The target is a probable chorismate pyruvate-lyase from Gammaproteobacteria: MSEPPRTPHRWLDPRRSGLQGAPPRLREWLCHSGSLSHRLERCPGPFRVRLLRQGLVRPSREEARFLALRNGQWAWVRESLLEVGGNPWVFARSVIPVRSRQGPLRRLPRLGHQPLGELLFGDGGSRQSLEVCRLRPGDPLLQGMPDPPPQPVWCRRSGFRRHGCRLLVLEAFLPGFGGAVR

Our starting design is a 74-residue minibinder: DAFFFDDIFADAASGSEEDFIKEFEDDSDDQREAMRGLVELFRRWLRESPGMSRSSAANLRRIIAAMERRLARR

Structure prediction before any mutation:
Amino acid sequence: MSEPPRTPHRWLDPRRSGLQGAPPRLREWLCHSGSLSHRLERCPGPFRVRLLRQGLVRPSREEARFLALRNGQWAWVRESLLEVGGNPWVFARSVIPVRSRQGPLRRLPRLGHQPLGELLFGDGGSRQSLEVCRLRPGDPLLQGMPDPPPQPVWCRRSGFRRHGCRLLVLEAFLPGFGGAVR
Amino acid sequence: DAFFFDDIFADAASGSEEDFIKEFEDDSDDQREAMRGLVELFRRWLRESPGMSRSSAANLRRIIAAMERRLARR
Repeated sequence: MSEPPRTPHRWLDPRRSGLQGAPPRLREWLCHSGSLSHRLERCPGPFRVRLLRQGLVRPSREEARFLALRNGQWAWVRESLLEVGGNPWVFARSVIPVRSRQGPLRRLPRLGHQPLGELLFGDGGSRQSLEVCRLRPGDPLLQGMPDPPPQPVWCRRSGFRRHGCRLLVLEAFLPGFGGAVR
Repeated sequence: DAFFFDDIFADAASGSEEDFIKEFEDDSDDQREAMRGLVELFRRWLRESPGMSRSSAANLRRIIAAMERRLARR
């Protein structure tokens, strides 16, 4: 059974108008250049990653377009909750495309002068793009959550490259984030 | 490169990897070919990422092993 067509998300550059309406404290996190997990580990309270699911799936049409995949291409997906103090603060989804020998893919553009083996999330890693979006309640991007939030949330989407593989990491900041995030 | 892999591959220590890998029960030729490509990519990441944390490396090895068991079954 197919789902009805959905309006594409409006992904915006956070350095321009993309952060309008985001609480000031959350803006810093949406633009964080390093590992979100490692930063959350420094927050007060026990940090835990709870794996929700992982496996081979066919990405959504929007994800396939972002990753320049052919229709029907498989990708490895992992979805998890990043919890602090027993509360879910971030819903994370990673999409790692599996390239076929028969695909047209050869070599994705590299980020400038960065050598292989660099970190994707921090200190000068291979992040090629960072975009933000405010998600409405019930947004399909959150459908993997066991308890989707009833209010809008801010989300970021990062494009990375490593060993010829372009991948995407999506991180949605849930209502419990930071305890007092506005 | 703990930042990248820990954001993707880290999880709570549990025995749940087999439960999630069960979703590979679609045994199509397309899916099996994709699984082989994924194993090759993840093995390359293990070899060529000296900064990968122990947690992420352990999880990645478990994923590879589960996929290899599935490929060997059929």

The site spreads across several of the target's strands, which offer hydrophobic side chains such as L56, W76, I96 and L167 alongside polar Q54 and R78. It also takes in R162, H163 and the start of a helix at L36, S37 and H38. The binder meets this surface mainly with its first two helices and the long loop between them.

Every structure and outcome we discuss is computed from a model of the interface, and none is measured. Each trial is compared with the best design so far, which we call the parent.

## Trial 1: D1R/E17S/E48D

We begin with D1R/E17S/E48D, and predicted binding is much weaker. The variant has no reliable placement, so we can only look at what is put at risk. In the parent, E17 hydrogen-bonds to target Q54, E48 to target R162 and H163, and D1 has no lasting partner. Shorter side chains may miss their partners, but we cannot tell which mutation matters.

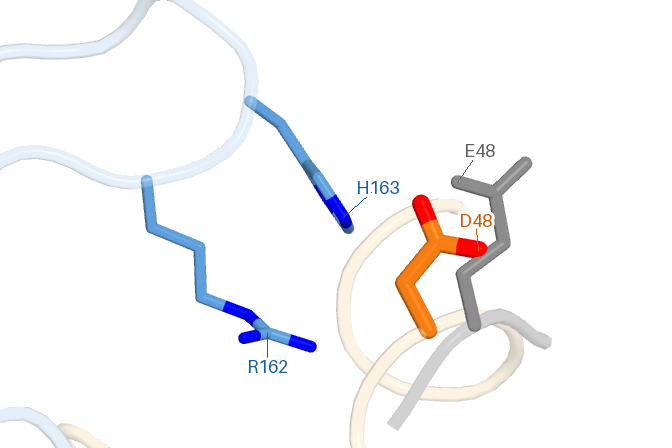
E48D, laid onto the parent's pose near target R162 and H163, with the old side chain gray, the new one orange and target residues blue. In every panel, a dashed line is a polar contact in that particular model; the discussion ignores those that don't recur across predictions.

## Trial 2: D1E/F3Y

With D1E/F3Y, the modelled interface deteriorates. The longer E1 reaches target G124, while the ring at binder position 3 leaves target S35 for H38. Tyrosine's added hydroxyl may favor a less useful ring position, although either mutation could be responsible.

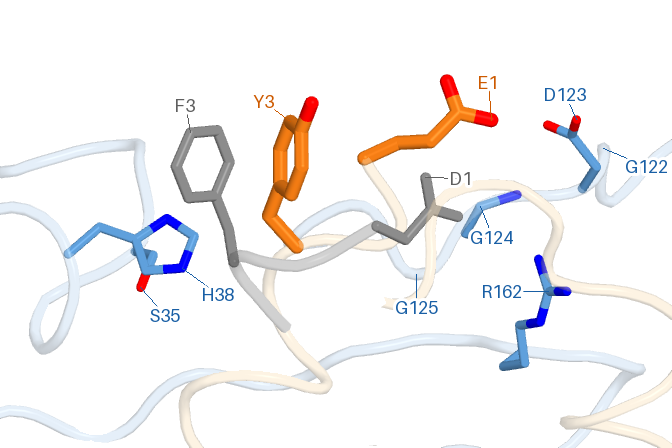
F3Y and D1E, with target S35, H38 and G124.

## Trial 3: D7V/Q31I

D7V/Q31I is expected to hurt badly, and no convincing complex emerges. Look at the parent's D7, in the first helix. It hydrogen-bonds to target S35 and S37 and to the backbone of L36 and S37. A carboxylate suits the exposed amides at the start of a helix, and valine's side chain cannot accept such bonds. That is a plausible cause, though the replaced Q31 also lies against target L56 and W74.

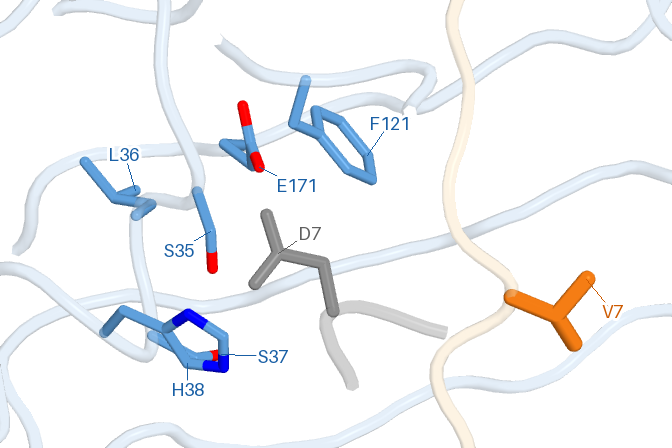
D7V, superimposed on the parent's pose beside target S35, L36 and S37.

## Trial 4: F9Y/E48Q

Next comes F9Y/E48Q, for which predicted binding is far weaker, with no dependable pose. The parent's F9 only grazes target W76, R78 and I96, and its E48 bonds to target H163. Glutamine can still hydrogen-bond and tyrosine adds just a hydroxyl, so the contacts do not explain so large a loss.

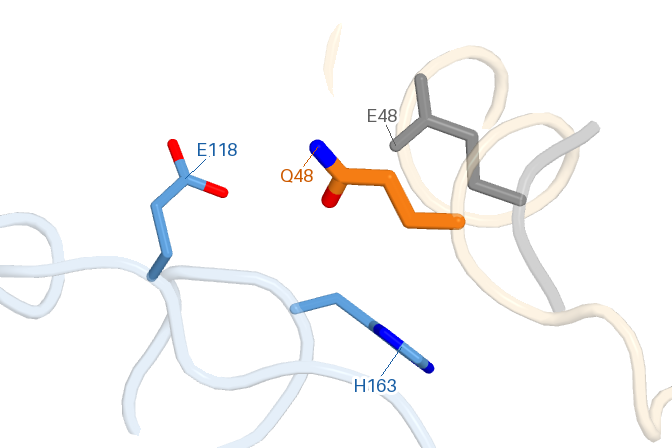
E48Q, with target E118 and H163.

## Trial 5: F4I/D7Y/A12M

F4I/D7Y/A12M is expected to hurt, despite added packing. Binder I4 gains target F160, M12 meets target L51, and Y7 lies among target L82, A92 and V169 while bonding to E171. But the aspartate's bonds to the start of the target helix are gone, and binder D6 lets go of target H38. The new packing seems a poor trade for that polar network.

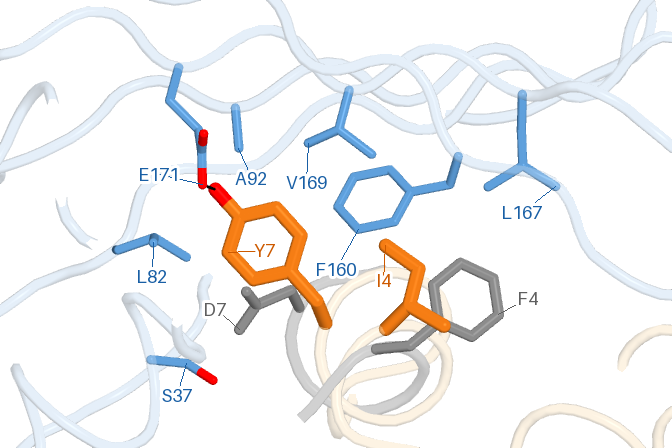
D7Y and F4I, with target S37, L82, F160, L167 and E171.

## Trial 6: E33N/L38E/F42G

After E33N/L38E/F42G, the modelled interface deteriorates severely, leaving the binder's position uncertain. These mutations lie in the second helix, where the parent's L38 and F42 together cover target L56, W76, I96 and V98, and E33 has no regular contact. Putting a charge on that greasy patch while removing an aromatic ring is probably costly, and glycine may also loosen the helix.

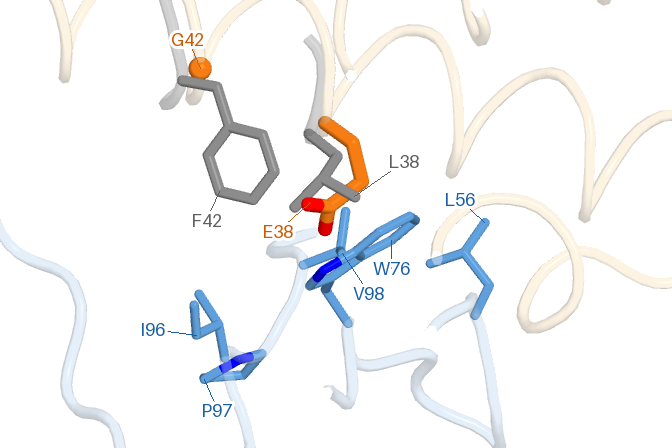
L38E and F42G, laid onto the parent's pose against target L56, W76, I96 and V98.

## Trial 7: F4V/S14N/F24V

With F4V/S14N/F24V, predicted binding is stronger. Binder position 4 switches from target L167 to F160. In the long loop, N14 rests on target R50 and hydrogen-bonds to the backbone of L51, where serine had no stable contact. V24 gives up phenylalanine's packing on target G55 and L56.

Nearby, binder E17 gains a salt bridge to target R78 and a backbone bond to Q54, and binder I21 replaces F20 in packing against that glutamine. The loop may now fit the strands better, though no single mutation can take the credit. This design becomes the parent.

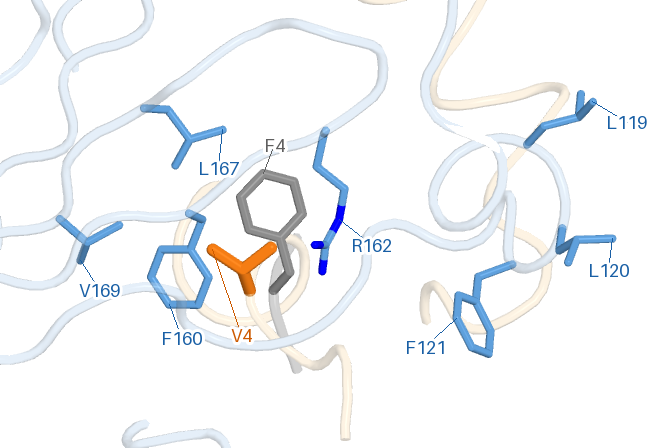
F4V, with target F160, L167 and V169.

## Trial 8: D7G/I8F/L38V

D7G/I8F/L38V is expected to hurt a great deal. G7 merely brushes target S37, F8 trades target V169 for I96, and V38 keeps leucine's partners. The binder shifts, and its N14 loses target R50 and L51. The missing aspartate is again a likely cause, perhaps compounded by the bulkier ring next door.

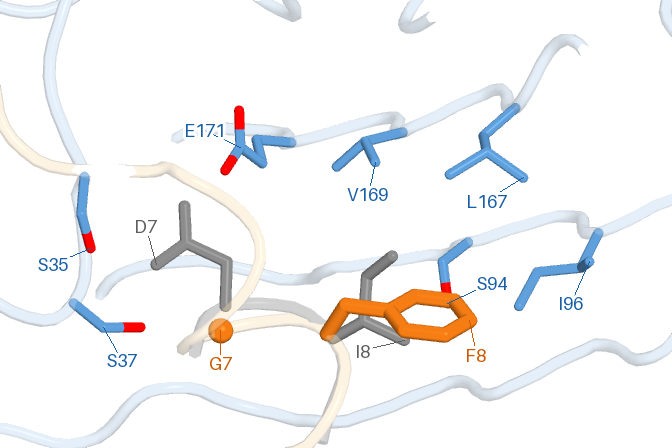
I8F and D7G, with target S35, S37, S94, I96 and V169.

## Trial 9: E33G/E48A

E33G/E48A leaves predicted binding about the same, so we keep the parent. Binder position 33 has no persistent partner either way. A48 loses glutamate's contacts with target H163, while its backbone bonds to target R162. The glutamate side chain therefore looks dispensable, which cautions us against blaming its loss alone for trials 1 and 4.

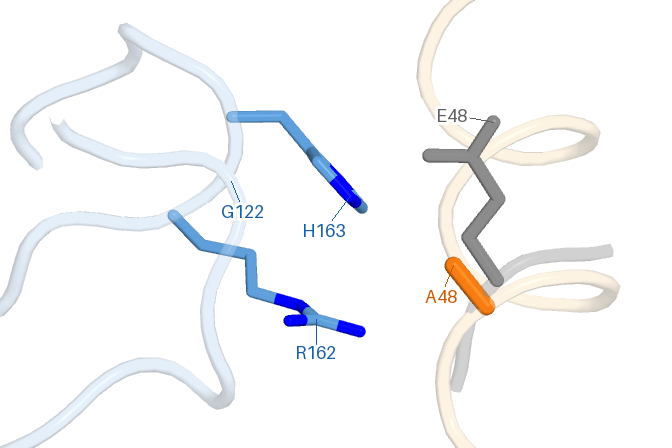
E48A, with target R162 and H163.

## Trial 10: S49Y/N59Y/I63N

The modelled interface deteriorates sharply with S49Y/N59Y/I63N. Both tyrosines find new contacts, Y49 with target R162 and Y59 with target Q54 and R78, while position 63 in the third helix stays marginal. Meanwhile binder E17, I21 and K22 each lose an interaction with target Q54. One reading is that Y59 displaces a loop that serves this spot better.

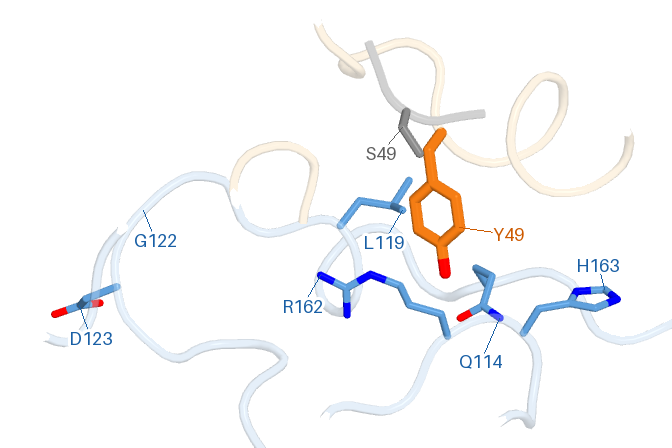
S49Y, with target R162 and H163.

## Trial 11: I21V/A34V

For I21V/A34V, predicted binding is weaker. V34, in the second helix, keeps alanine's contacts and adds target S100. In the loop, the shorter V21 still touches target Q54 but no longer reaches W76, and binder K22 loses its backbone bond to target Q54. The loop may need isoleucine's extra carbon, or valine may sit poorly in the helix.

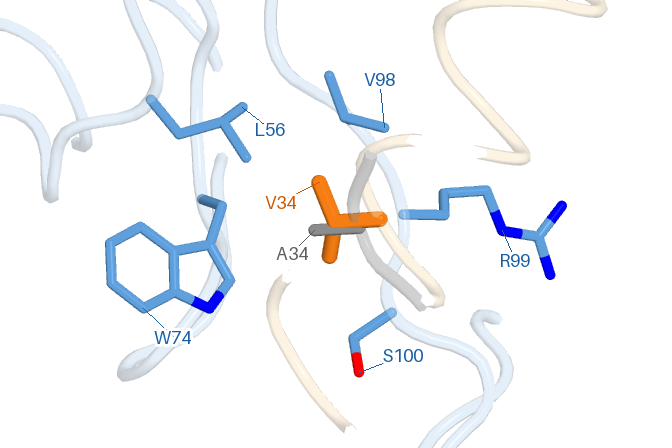
A34V, with target L56, W74, V98 and S100.

## Trial 12: D7L/L38Y/R44Y

D7L/L38Y/R44Y is expected to hurt severely, and yields no trustworthy pose. Leucine cannot reproduce the side-chain bonds of binder D7, and tyrosine may be too large where binder L38 meets target W76 and V98. The parent's R44, which leans on target H163, changes too, so the causes remain entangled.

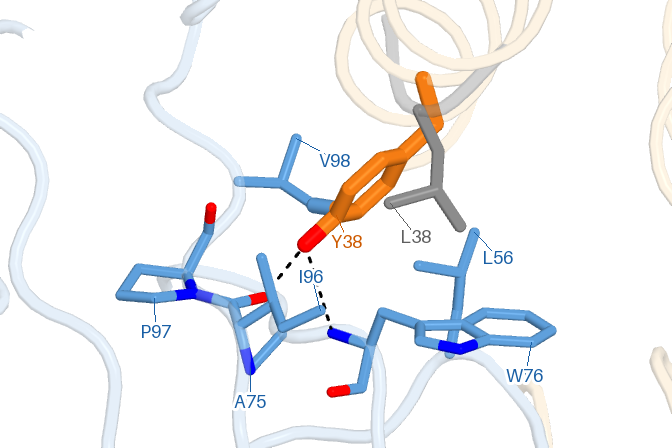
L38Y, with target L56, W76, I96 and V98.

## Trial 13: D26E/G37E

With D26E/G37E, the modelled interface improves. Loop position 26 has no settled contact before or after. E37 lies against target V98, which glycine hardly reached, and binder M35 gains target W76. Glutamate's methylenes offer packing surface, and replacing glycine may steady the second helix, although the mutations are not tested separately. Both carry forward into the new parent.

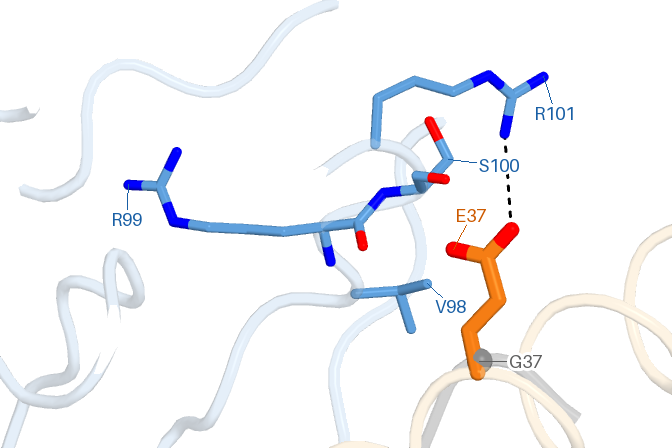
G37E, with target V98, R99, S100 and R101.

## Trial 14: D6H/A13Y/E37N

Predicted binding becomes much weaker with D6H/A13Y/E37N. H6 retains target H38, and Y13 adds packing on target V49 and R50 and a bond to E83. N37 leaves target V98 to bond with the backbone of R99. The pose moves, separating binder I21 and M35 from target W76, and binder L41 from target C165. That lost hydrophobic packing may outweigh the gains.

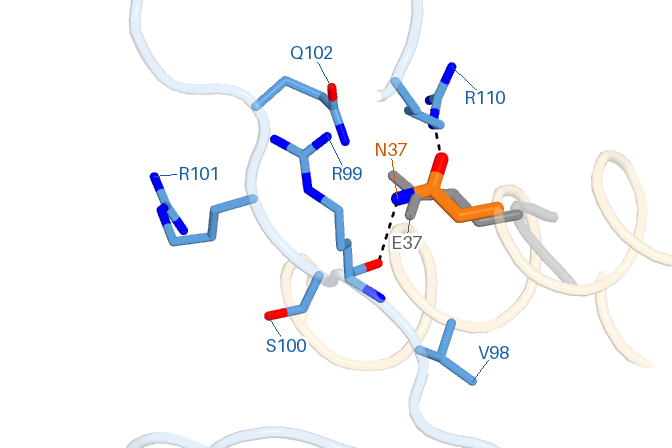
E37N, with target V98, R99 and S100.

## Trial 15: A13D/S28T

A13D/S28T leaves the modelled interface essentially as good as before, and the parent stays. D13 preserves alanine's contact with target R48 and its backbone pairing with V49, and adds a hydrogen bond to that same backbone. Binder position 28 remains unengaged. The added bond may only repay the cost of drawing aspartate away from water.

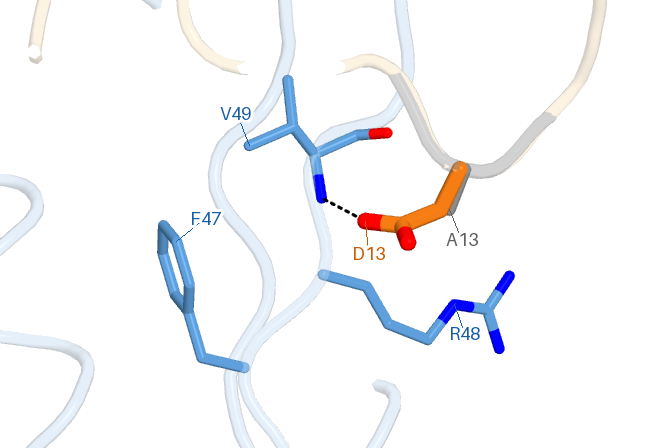
A13D, with target F47, R48 and V49.

## Trial 16: Q31A/M35L/W45F

Q31A/M35L/W45F is expected to hurt. A31 still meets target W74, but L35 loses target W76. The parent's W45 spans target I96, R162, H163, C165 and L167 and hydrogen-bonds to H163, whereas F45 retains only packing on I96 and H163. Phenylalanine's smaller ring and lack of an NH offer a likely explanation, though M35L may contribute.

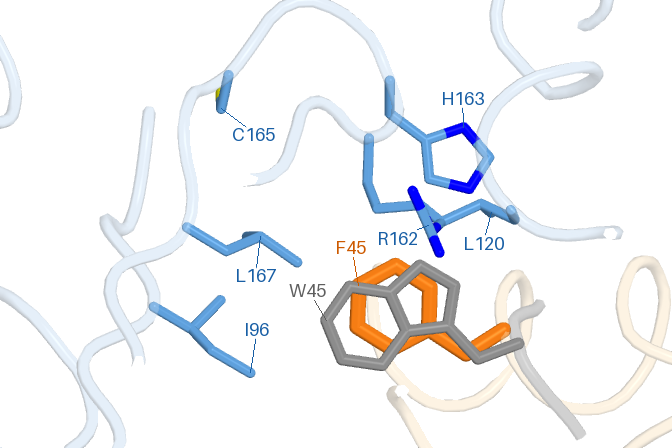
W45F, with target I96, R162, H163, C165 and L167.

## Trial 17: I8W/E37Q/R44Y

With I8W/E37Q/R44Y, predicted binding is far weaker. Q37 and Y44 keep their predecessors' partners. W8 holds its backbone bond to target R78 but moves off S94 toward F160 and L167. In the second helix, M35 loses target W76, and L41 and W45 lose target C165. A large ring at position 8 may nudge that helix away, though this is not isolated.

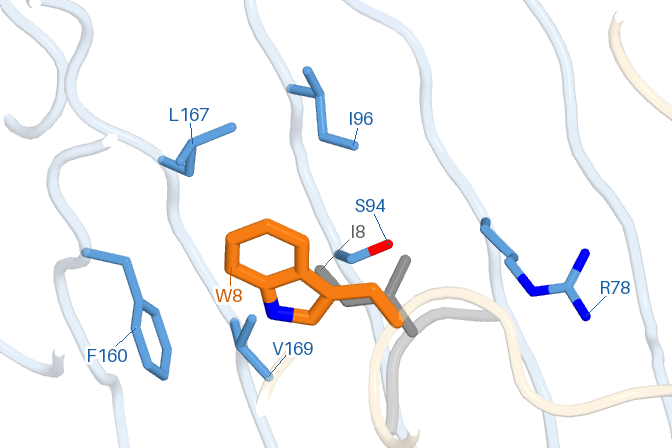
I8W, with target R78, S94, F160, L167 and V169.

## What this target wants

The best design comes from trial 13 and carries F4V/S14N/F24V/D26E/G37E. Its interface is modelled with confidence, and its predicted binding is much stronger than that of the starting design.

Here is its sequence: DAFVFDDIFADAANGSEEDFIKEVEEDSDDQREAMRELVELFRRWLRESPGMSRSSAANLRRIIAAMERRLARR

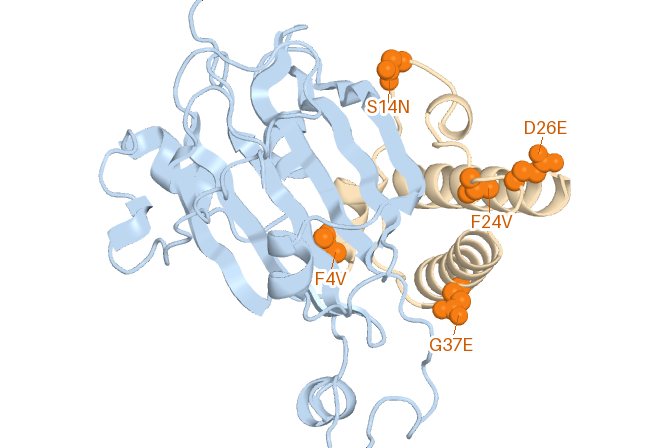
The final complex, with the target pale blue, the binder pale orange and side chains that differ from the start as orange spheres.

In the binder's first helix, the predictions favor aspartate at position 7, bonding to target S35, L36 and S37, with D6 beside target H38. Every variant that replaces D7 fares worse, always in the company of other mutations. At position 8 they favor isoleucine over a large aromatic.

In the long loop, they favor a close fit along the target's strands: backbone pairing through A13, F20 and K22, a polar N14 by target L51, an acidic E17 opposite target R78, and a hydrophobic I21 reaching target W76.

In the second helix, they favor hydrophobic M35, L38, L41 and F42 over the patch around target W76, I96 and C165, glutamate at 37 against target V98, and tryptophan at 45 beside target H163. Binder positions 28, 33 and 48 tolerate at least some change.

The predictions discourage charge or lost bulk over the hydrophobic patch, and crowding around target Q54. Above all, they favor new contacts that leave these central ones in place.